Side-chain changes in a minibinder against a Priestia DUF4352 protein

The binder covers a surface of the Priestia DUF4352 domain-containing protein made of loops, a short helix and a neighbouring strand, where leucine, valine and phenylalanine side chains lie among polar and charged groups. The binder itself is a helical protein of 77 residues.

Target sequence: MSKKKWLIGASTCFLVLGLTACSSGESEKASGSEKHSAESSEKKSDDKELNVDAKFDKEKTDKLYNTVTKKLGETANVDDLTITVDSPQVVPDDELSKNKNGQFIKMNITIENKGKKNHKISELLHFNIQKGDTQYFATVVSGATENHLNGNISPGEKQSGIATFDIPKEGDFKFEFSGFSKNRGIWTFTQDDIQPAQ

Starting binder: SPEVQNLFAKEINKFEEQKREYITDPKIRKFADFVLARGRKEYEQVVDLSDAEILYVIGLFKKFAEEVLELAEKANQ

A model of the two together, with the target as the first chain:
């Protein structure tokens, strides 16, 4: 069996700037690369590796959103959803997953759909953690694969689950829920709020 | 658009084939299955997404898939 047939072409290639943080207002720089990022079996010179973190224009973004700001454990109303974010906890590295930014954490998120329409939740599009001008998008961690919050929430339904992130070990953090409208929720927390690994 | 939606489907299928062909370690296969399940859940939403949003999710999925494939390559050595 040949082991090297798939050259990891970081065909990951487009950076879609700030889309999950500002999907309604901030568009695009990403579009410029038409290179066949989708086809790449090998790292091509104009394909760029997509990181799970990115710089963003915080001042411009903040002007585009109606923001509700909460502490961990508090509930925000964002559109017809009620959302609670709490229980940040370290997920240890293991042989399969090594953090790159300082630590893996999981966040607990509870969403209730108080509206009359379905809402499809994407942890990749609708959640991020900010520190300063850097956004950290949800990632995959082999030590925390169960009960991820992802999928449809029907009218009247309430779901709880986790999302996992690779973030620095220090600083002031903001968890953001956004992507359905100009309305967003932000939950502030610090390193001291993050529980140690079990 | 249908074209960008099809790009996502192609990336999911590509990784599934790579899993079958190159990933033998049971722990790594289980992690690959998790990445595939996540990609399929995201794919269920593509009809409601802009092309820019779909391309962004494709990029993250490809990054996750590549990381799992690197683990498999090291394990095969």
């Amino acid at each position: 069996m040949s082991k090297k047939k798939w050259l990891i072409g970081a065909s990951t290639c487009f950076l879609v700037l700030g889309l999950t943080a500002c999907s309604s207002g901030e568009s695009e720089k990403a579009s410029g690369s038409e290179k066949h990022s989708a086809e790449s079996s090998e790292k091509k010179s104009d394909d760029k590796e997509l990181n799970v973190d990115a710089k963003f224009d915080k001042e411009k973004t903040d002007k585009l959103y109606n923001t509700v700001t909460k502490k961990l454990g508090e509930t925000a109303n964002v559109d017809d959803l009620t959302i609670t974010v709490d229980s940040p906890q370290v997920v240890p590295d293991d042989e399969l997953s090594k953090n790159k930014n300082g630590q893996f954490i999981k966040m607990n998120i509870t969403i209730e759909n108080k509206g009359k329409k379905n809402h499809k939740i994407s942890e990749l599009l609708h959640f991020n953690i900010q520190k300063g001008d850097t956004q950290y998008f949800a990632t995959v961690v082999s030590g925390a694969t169960e009960n991820h919050l992802n999928g449809n929430i029907s009218p009247g339904e309430k779901q709880s689950g986790i999302a996992t992130f690779d973030i620095p070990k220090e600083g002031d953090f903001k968890f953001e829920f956004s992507g359905f409208s100009k309305n967003r929720g932000i939950w502030t927390f610090t390193q001291d709020d993050i529980q140690p690994a079990q | 658009s249908p074209e960008v939606q099809n790009l996502f489907a192609k990336e999911i299928n590509k990784f599934e084939e790579q899993k079958r062909e190159y990933i033998t370690d049971p722990k790594i296969r289980k992690f690959a299955d998790f990445v595939l399940a996540r990609g399929r859940k995201e794919y269920e939403q593509v009809v409601d997404l802009s092309d820019a949003e779909i391309l962004y999710v494709i990029g993250l999925f490809k990054k996750f898939a590549e990381e799992v494939l690197e683990l498999a390559e090291k394990a095969n050595q």

The binder's second and third helices lie across the target's Leu96, Leu124, Leu125 and Val140, with salt bridges to its Glu95, Lys100, Lys120 and Glu123. All structures and outcomes here come from comparing computed models, not from measurement. Each variant is built on the running best and compared with it, and changes always refer to the binder.

F31Y/N76T alters Phe31 in helix 2, which rests on the target's Leu96, Val140, Val141 and Ser142, and Asn76 in helix 3, which has no stable contact. Predicted affinity is far lower. The variant cannot be placed reliably on the target, so contacts offer no explanation, though the added hydroxyl may suit this largely nonpolar patch poorly.

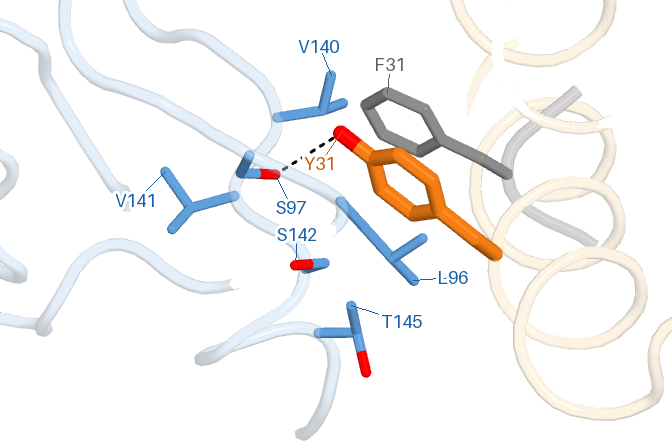
F31Y near the target's Leu96, Val140 and Ser142, with the old side chain gray, the new one orange and target residues blue. The close-ups each come from a single predicted structure, whose polar contacts are dashed; the text counts only contacts that most of the models share.

Q18I/F31A removes the same ring and replaces Gln18 in helix 1, which makes no lasting contact. This is expected to be a much weaker binder than the start. Again no dependable pose emerges; alanine is probably too small to cover the patch.

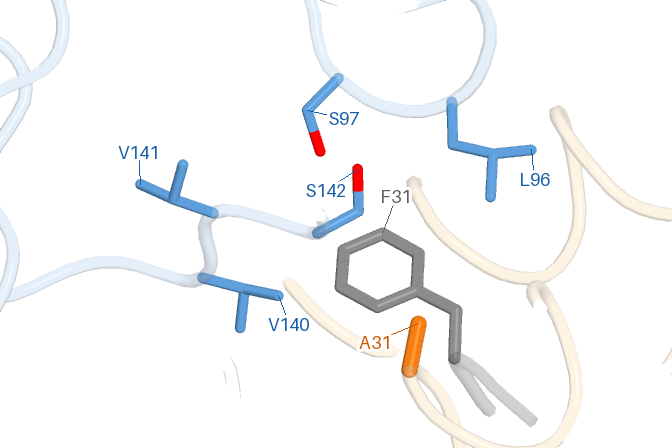
F31A beside the target's Leu96, Val140 and Val141.

F31A/E73Q pairs that alanine with a change at Glu73, a helix 3 residue without a steady partner. Predicted affinity is again far lower and the pose uncertain, so the start remains the running best. Phe31 is the common loss in these three variants, which makes it the likely cause.

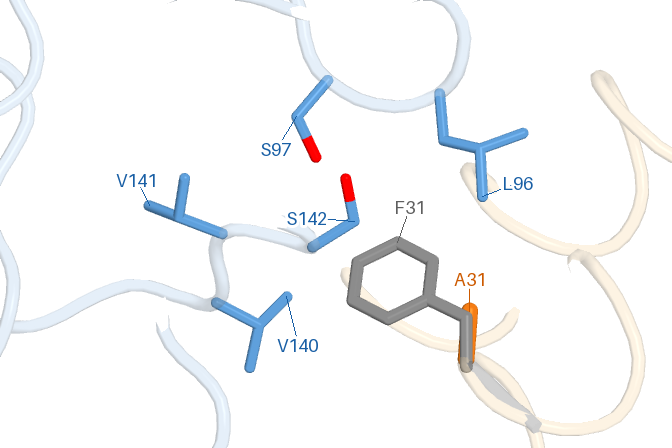
F31A, with the variant laid onto the earlier design's pose, near the target's Leu96 and Val140.

Y56M replaces a helix 3 tyrosine that lies against the target's Thr20, Leu125 and Phe137. Predicted affinity is higher, and this becomes the running best. The binder shifts, and methionine keeps Leu125 and Phe137 while leaving Thr20. A flexible nonpolar chain may fit these residues more easily than a rigid ring with a hydroxyl.

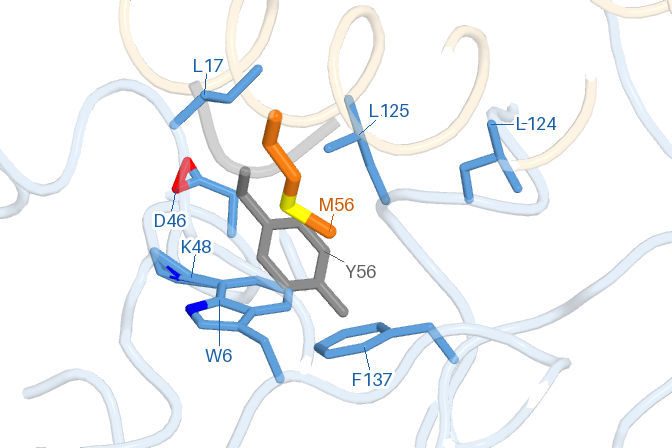
Y56M among the target's Leu124, Leu125 and Phe137.

F34L changes a helix 2 ring that touches the target's Val140, Thr145 and His148. The variant is expected to bind much more weakly and is dropped. Leucine keeps only Thr145, and in the shifted pose the binder's Phe31 loses the target's Val141. In this version of the binder, the ring may help seat the helix.

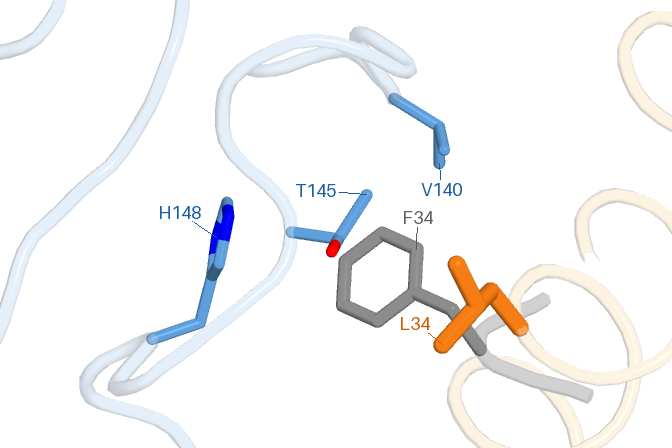
F34L facing the target's Val140, Thr145 and His148.

R38V removes a helix 2 arginine that forms a salt bridge with the target's Glu123. The result is expected to be a stronger binder and is carried forward. Valine only grazes the target's Leu124 and Val140, but the binder moves, and its Lys41 takes over the salt bridge and hydrogen bonds to the backbone of the target's Leu149. Removing a bulky side chain may let the helix settle better.

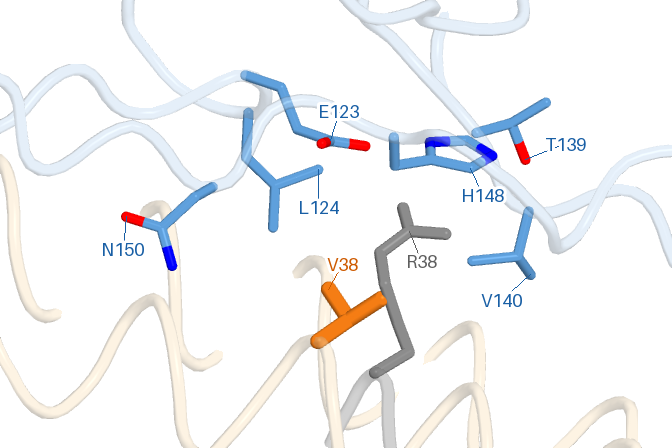
R38V near the target's Glu123, Leu124 and Val140.

F34R puts a charge where Phe34 meets the target's Val140, Thr145 and His148. Predicted affinity falls steeply, and phenylalanine stays. Arginine keeps Thr145, hydrogen bonds to His148 and pairs with the target's Glu123, but gives up Val140. The binder's Lys41 loses both new interactions and its Phe31 loses Val141, so the polar gains seem to cost too much nearby.

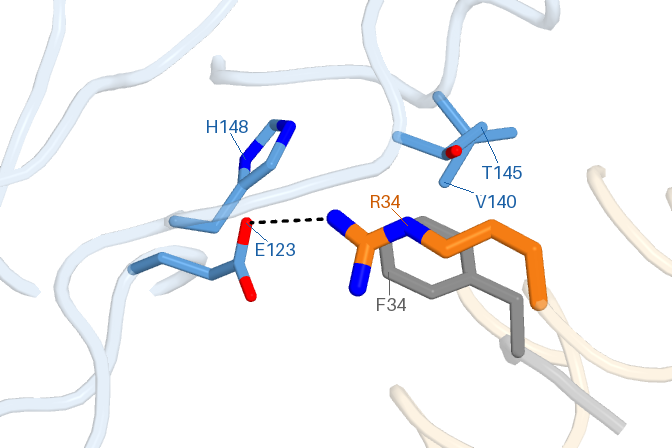
F34R with the target's Glu123, Val140, Thr145 and His148.

K41L/K62Y replaces Lys41 in helix 2, which contacts the target's Glu123, Leu149 and Asn150, and Lys62 in helix 3, which has no regular partner. Predicted affinity is about the same, and neither change is kept. Leu41 retains only Asn150, while Tyr62 lies on the target's Leu7, Ile8 and Ser11 and forms backbone hydrogen bonds there. Gains and losses may cancel.

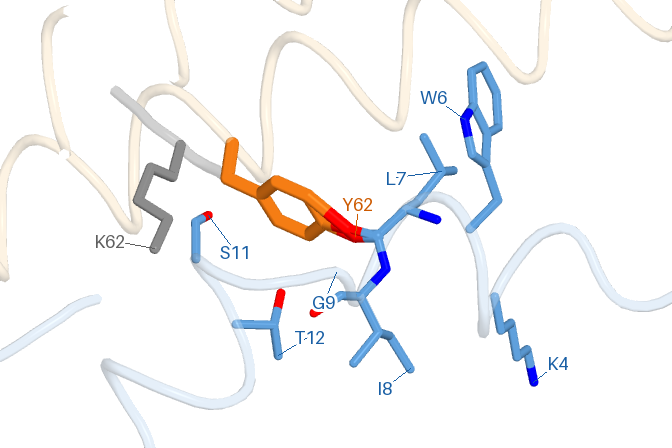
K62Y beside the target's Leu7, Ile8 and Ser11.

I28R/L49A changes Ile28 in helix 2, which brushes the target's Leu96, and the loop residue Leu49, which sits on the target's Leu125. Predicted affinity is higher, and both changes enter the running best. Arg28 lies along Leu96 and hydrogen bonds to the backbone of the target's Glu95, while Ala49 hardly reaches Leu125. As the binder shifts, its Phe31 gains the target's Thr145 and its Lys41 loses the salt bridge and hydrogen bond. Arginine's reach plausibly helps, but the two changes cannot be separated.

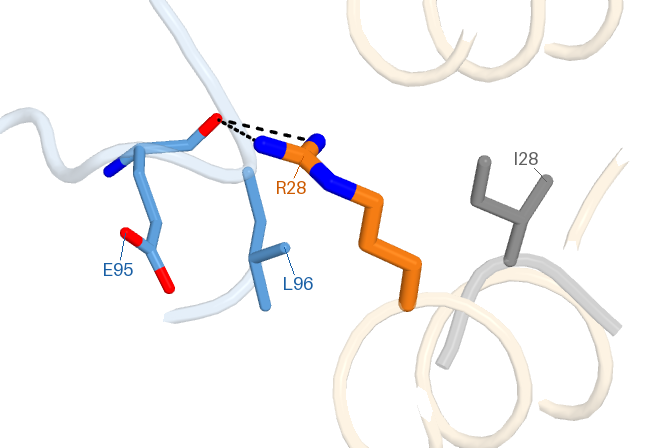
I28R next to the target's Glu95 and Leu96.

L69Y/E73M alters helix 3, where Leu69 contacts the target's Trp6 and Glu73 skims its Met1. Predicted affinity hardly moves, and the running best stands. Neither new side chain holds a contact, suggesting that these encounters with the target's N-terminal stretch matter little.

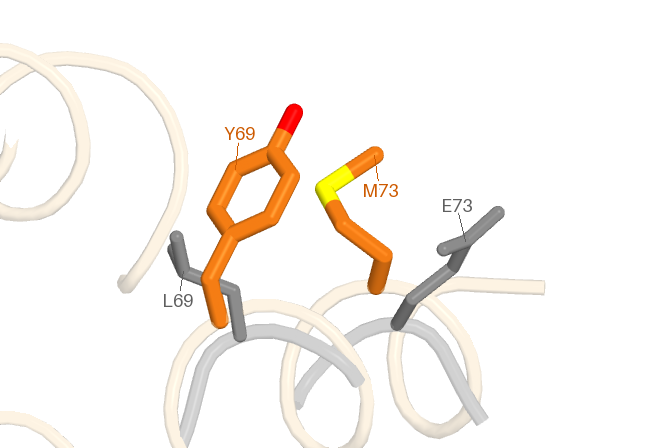
L69Y/E73M, with the old binder laid onto the new pose and no target residue close enough to draw.

F31V/K63L shrinks Phe31, now touching the target's Leu96, Val140, Val141, Ser142 and Thr145, and replaces Lys63 in helix 3, which just reaches the target's Thr12. A weaker binder is expected, and the pair is set aside. Val31 keeps only Leu96, and Leu63 meets the target's Asn51. Nonpolar character at position 31 is probably insufficient without the ring's size.

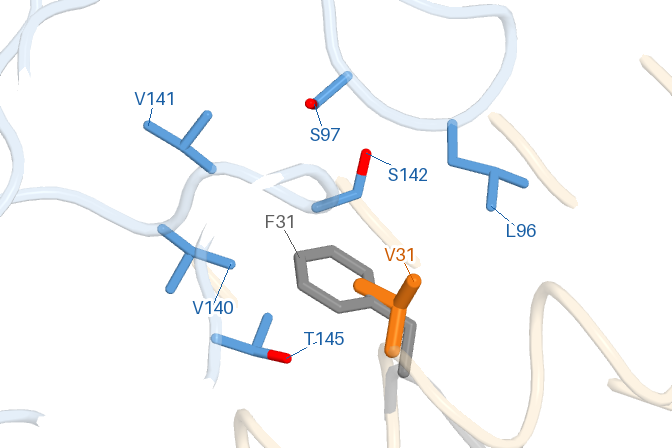
F31V near the target's Leu96, Val140 and Thr145.

E66M replaces a helix 3 glutamate in slight contact with the target's Trp6 and Leu7. With predicted affinity essentially unchanged, it is not adopted. Methionine finds no stable partner, so its nonpolar surface apparently goes unused.

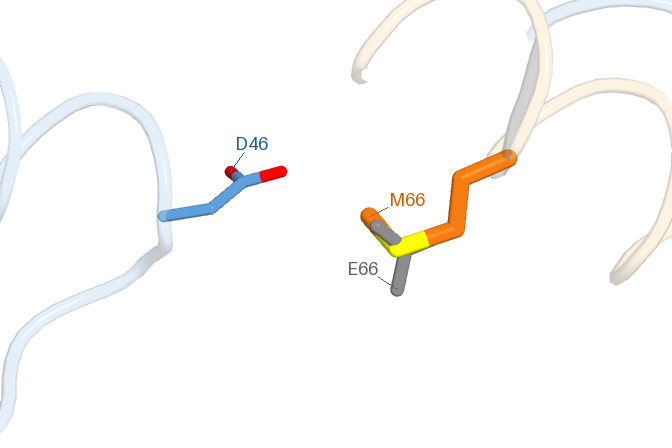
E66M near the target's Asp46, with the old binder laid onto the new pose.

E67D shortens the helix 3 acid that pairs with the target's Lys100. The variant is expected to bind about equally well, and glutamate stays. Aspartate preserves the salt bridge as the pose adjusts, so either length seems to serve.

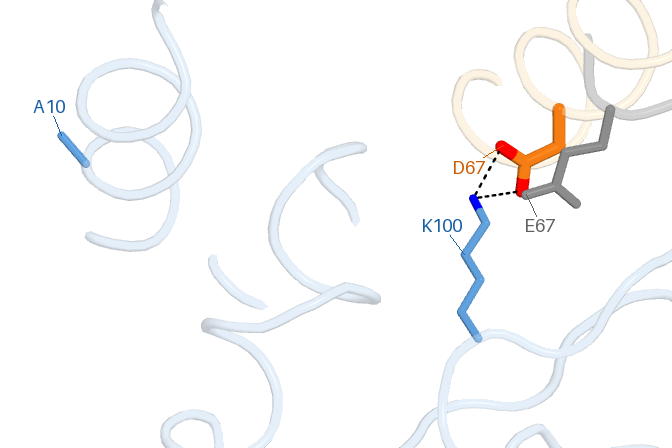
E67D with the target's Lys100 and Ala10.

F31R/K62E puts arginine in place of the ring spanning the target's Leu96 and Val140 loops, and reverses the charge of the unengaged Lys62. Predicted affinity is lower, so neither is retained. Arg31 hydrogen bonds to the target's Ser97 and Ser142, while Glu62 remains free. These bonds probably fail to repay the lost nonpolar packing.

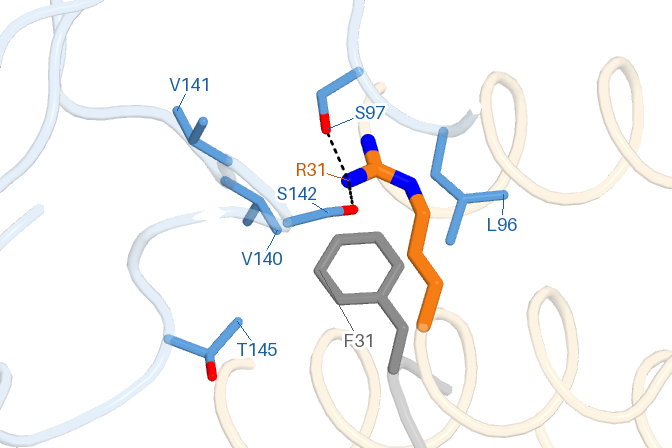
F31R among the target's Leu96, Ser97, Val140 and Ser142.

K14D/F34S changes Lys14 in helix 1, which has no consistent contact, and removes the Phe34 ring from the target's Val140, Thr145 and His148. Predicted affinity is about level, leaving the running best in place. Ser34 touches only Thr145, Asp14 stays free, and the binder's Val38 moves onto Val140. That may compensate for the ring, but the contacts do not fully explain why serine is tolerated when leucine and arginine, in earlier backgrounds, are not.

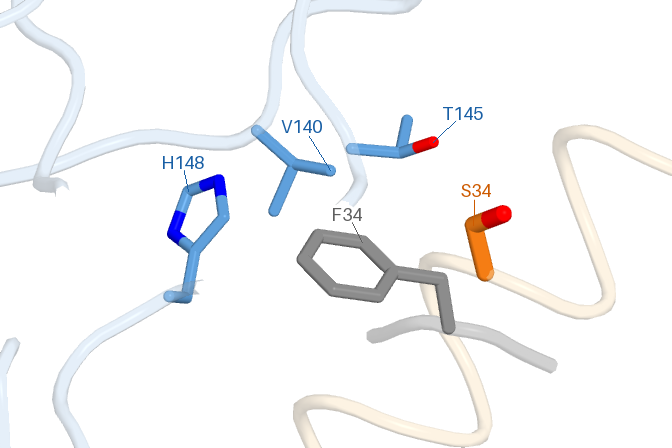
F34S opposite the target's Val140, Thr145 and His148.

F31A/Q45M takes the Phe31 ring off its patch and replaces Gln45 in helix 2, which lies against the target's Lys120, Ile121, Ser122 and Gly151. This is expected to be a weaker binder and is not kept. Met45 holds the same partners, whereas Ala31 scarcely reaches the target's Leu96, which points to position 31 as the likelier cause.

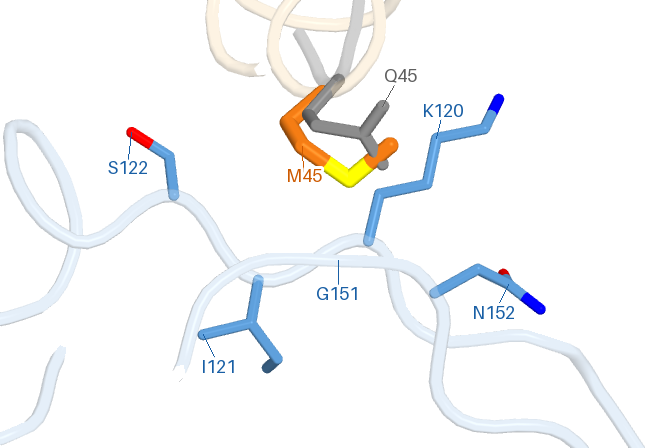
Q45M beside the target's Lys120, Ile121, Ser122 and Gly151.

The best design overall carries I28R/R38V/L49A/Y56M. Its predicted affinity is far higher than that of the start, and its interface is modelled with confidence.

Final binder: SPEVQNLFAKEINKFEEQKREYITDPKRRKFADFVLAVGRKEYEQVVDASDAEILMVIGLFKKFAEEVLELAEKANQ

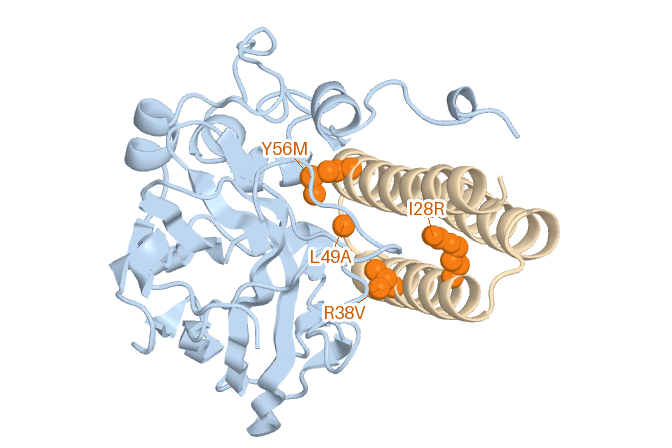
The final complex, with the target pale blue, the binder pale orange and side chains that differ from the start as orange spheres.

The predictions favor phenylalanine at binder position 31, bridging the target's Leu96 and its Val140 loop. Every variant with a smaller, hydroxylated or charged residue there fares worse, although each also carries a second change. Phenylalanine is also the safest choice at 34, where leucine and arginine are costly but serine is tolerated in one setting. On helix 3, the modelled interface rests on the nonpolar Met56, Val57, Leu60 and Phe64, covering the target's Leu124, Leu125, Phe137 and Val140. Of these, only 56 is varied, with methionine preferred to tyrosine.

Around this core, the predictions favor valine over arginine at binder position 38, and arginine at 28 together with alanine at 49. Either acid at 67 can pair with the target's Lys100. They give no reason to add nonpolar bulk at 66, 69 or 73, and they argue against trading the central aromatic packing for extra hydrogen bonds or salt bridges.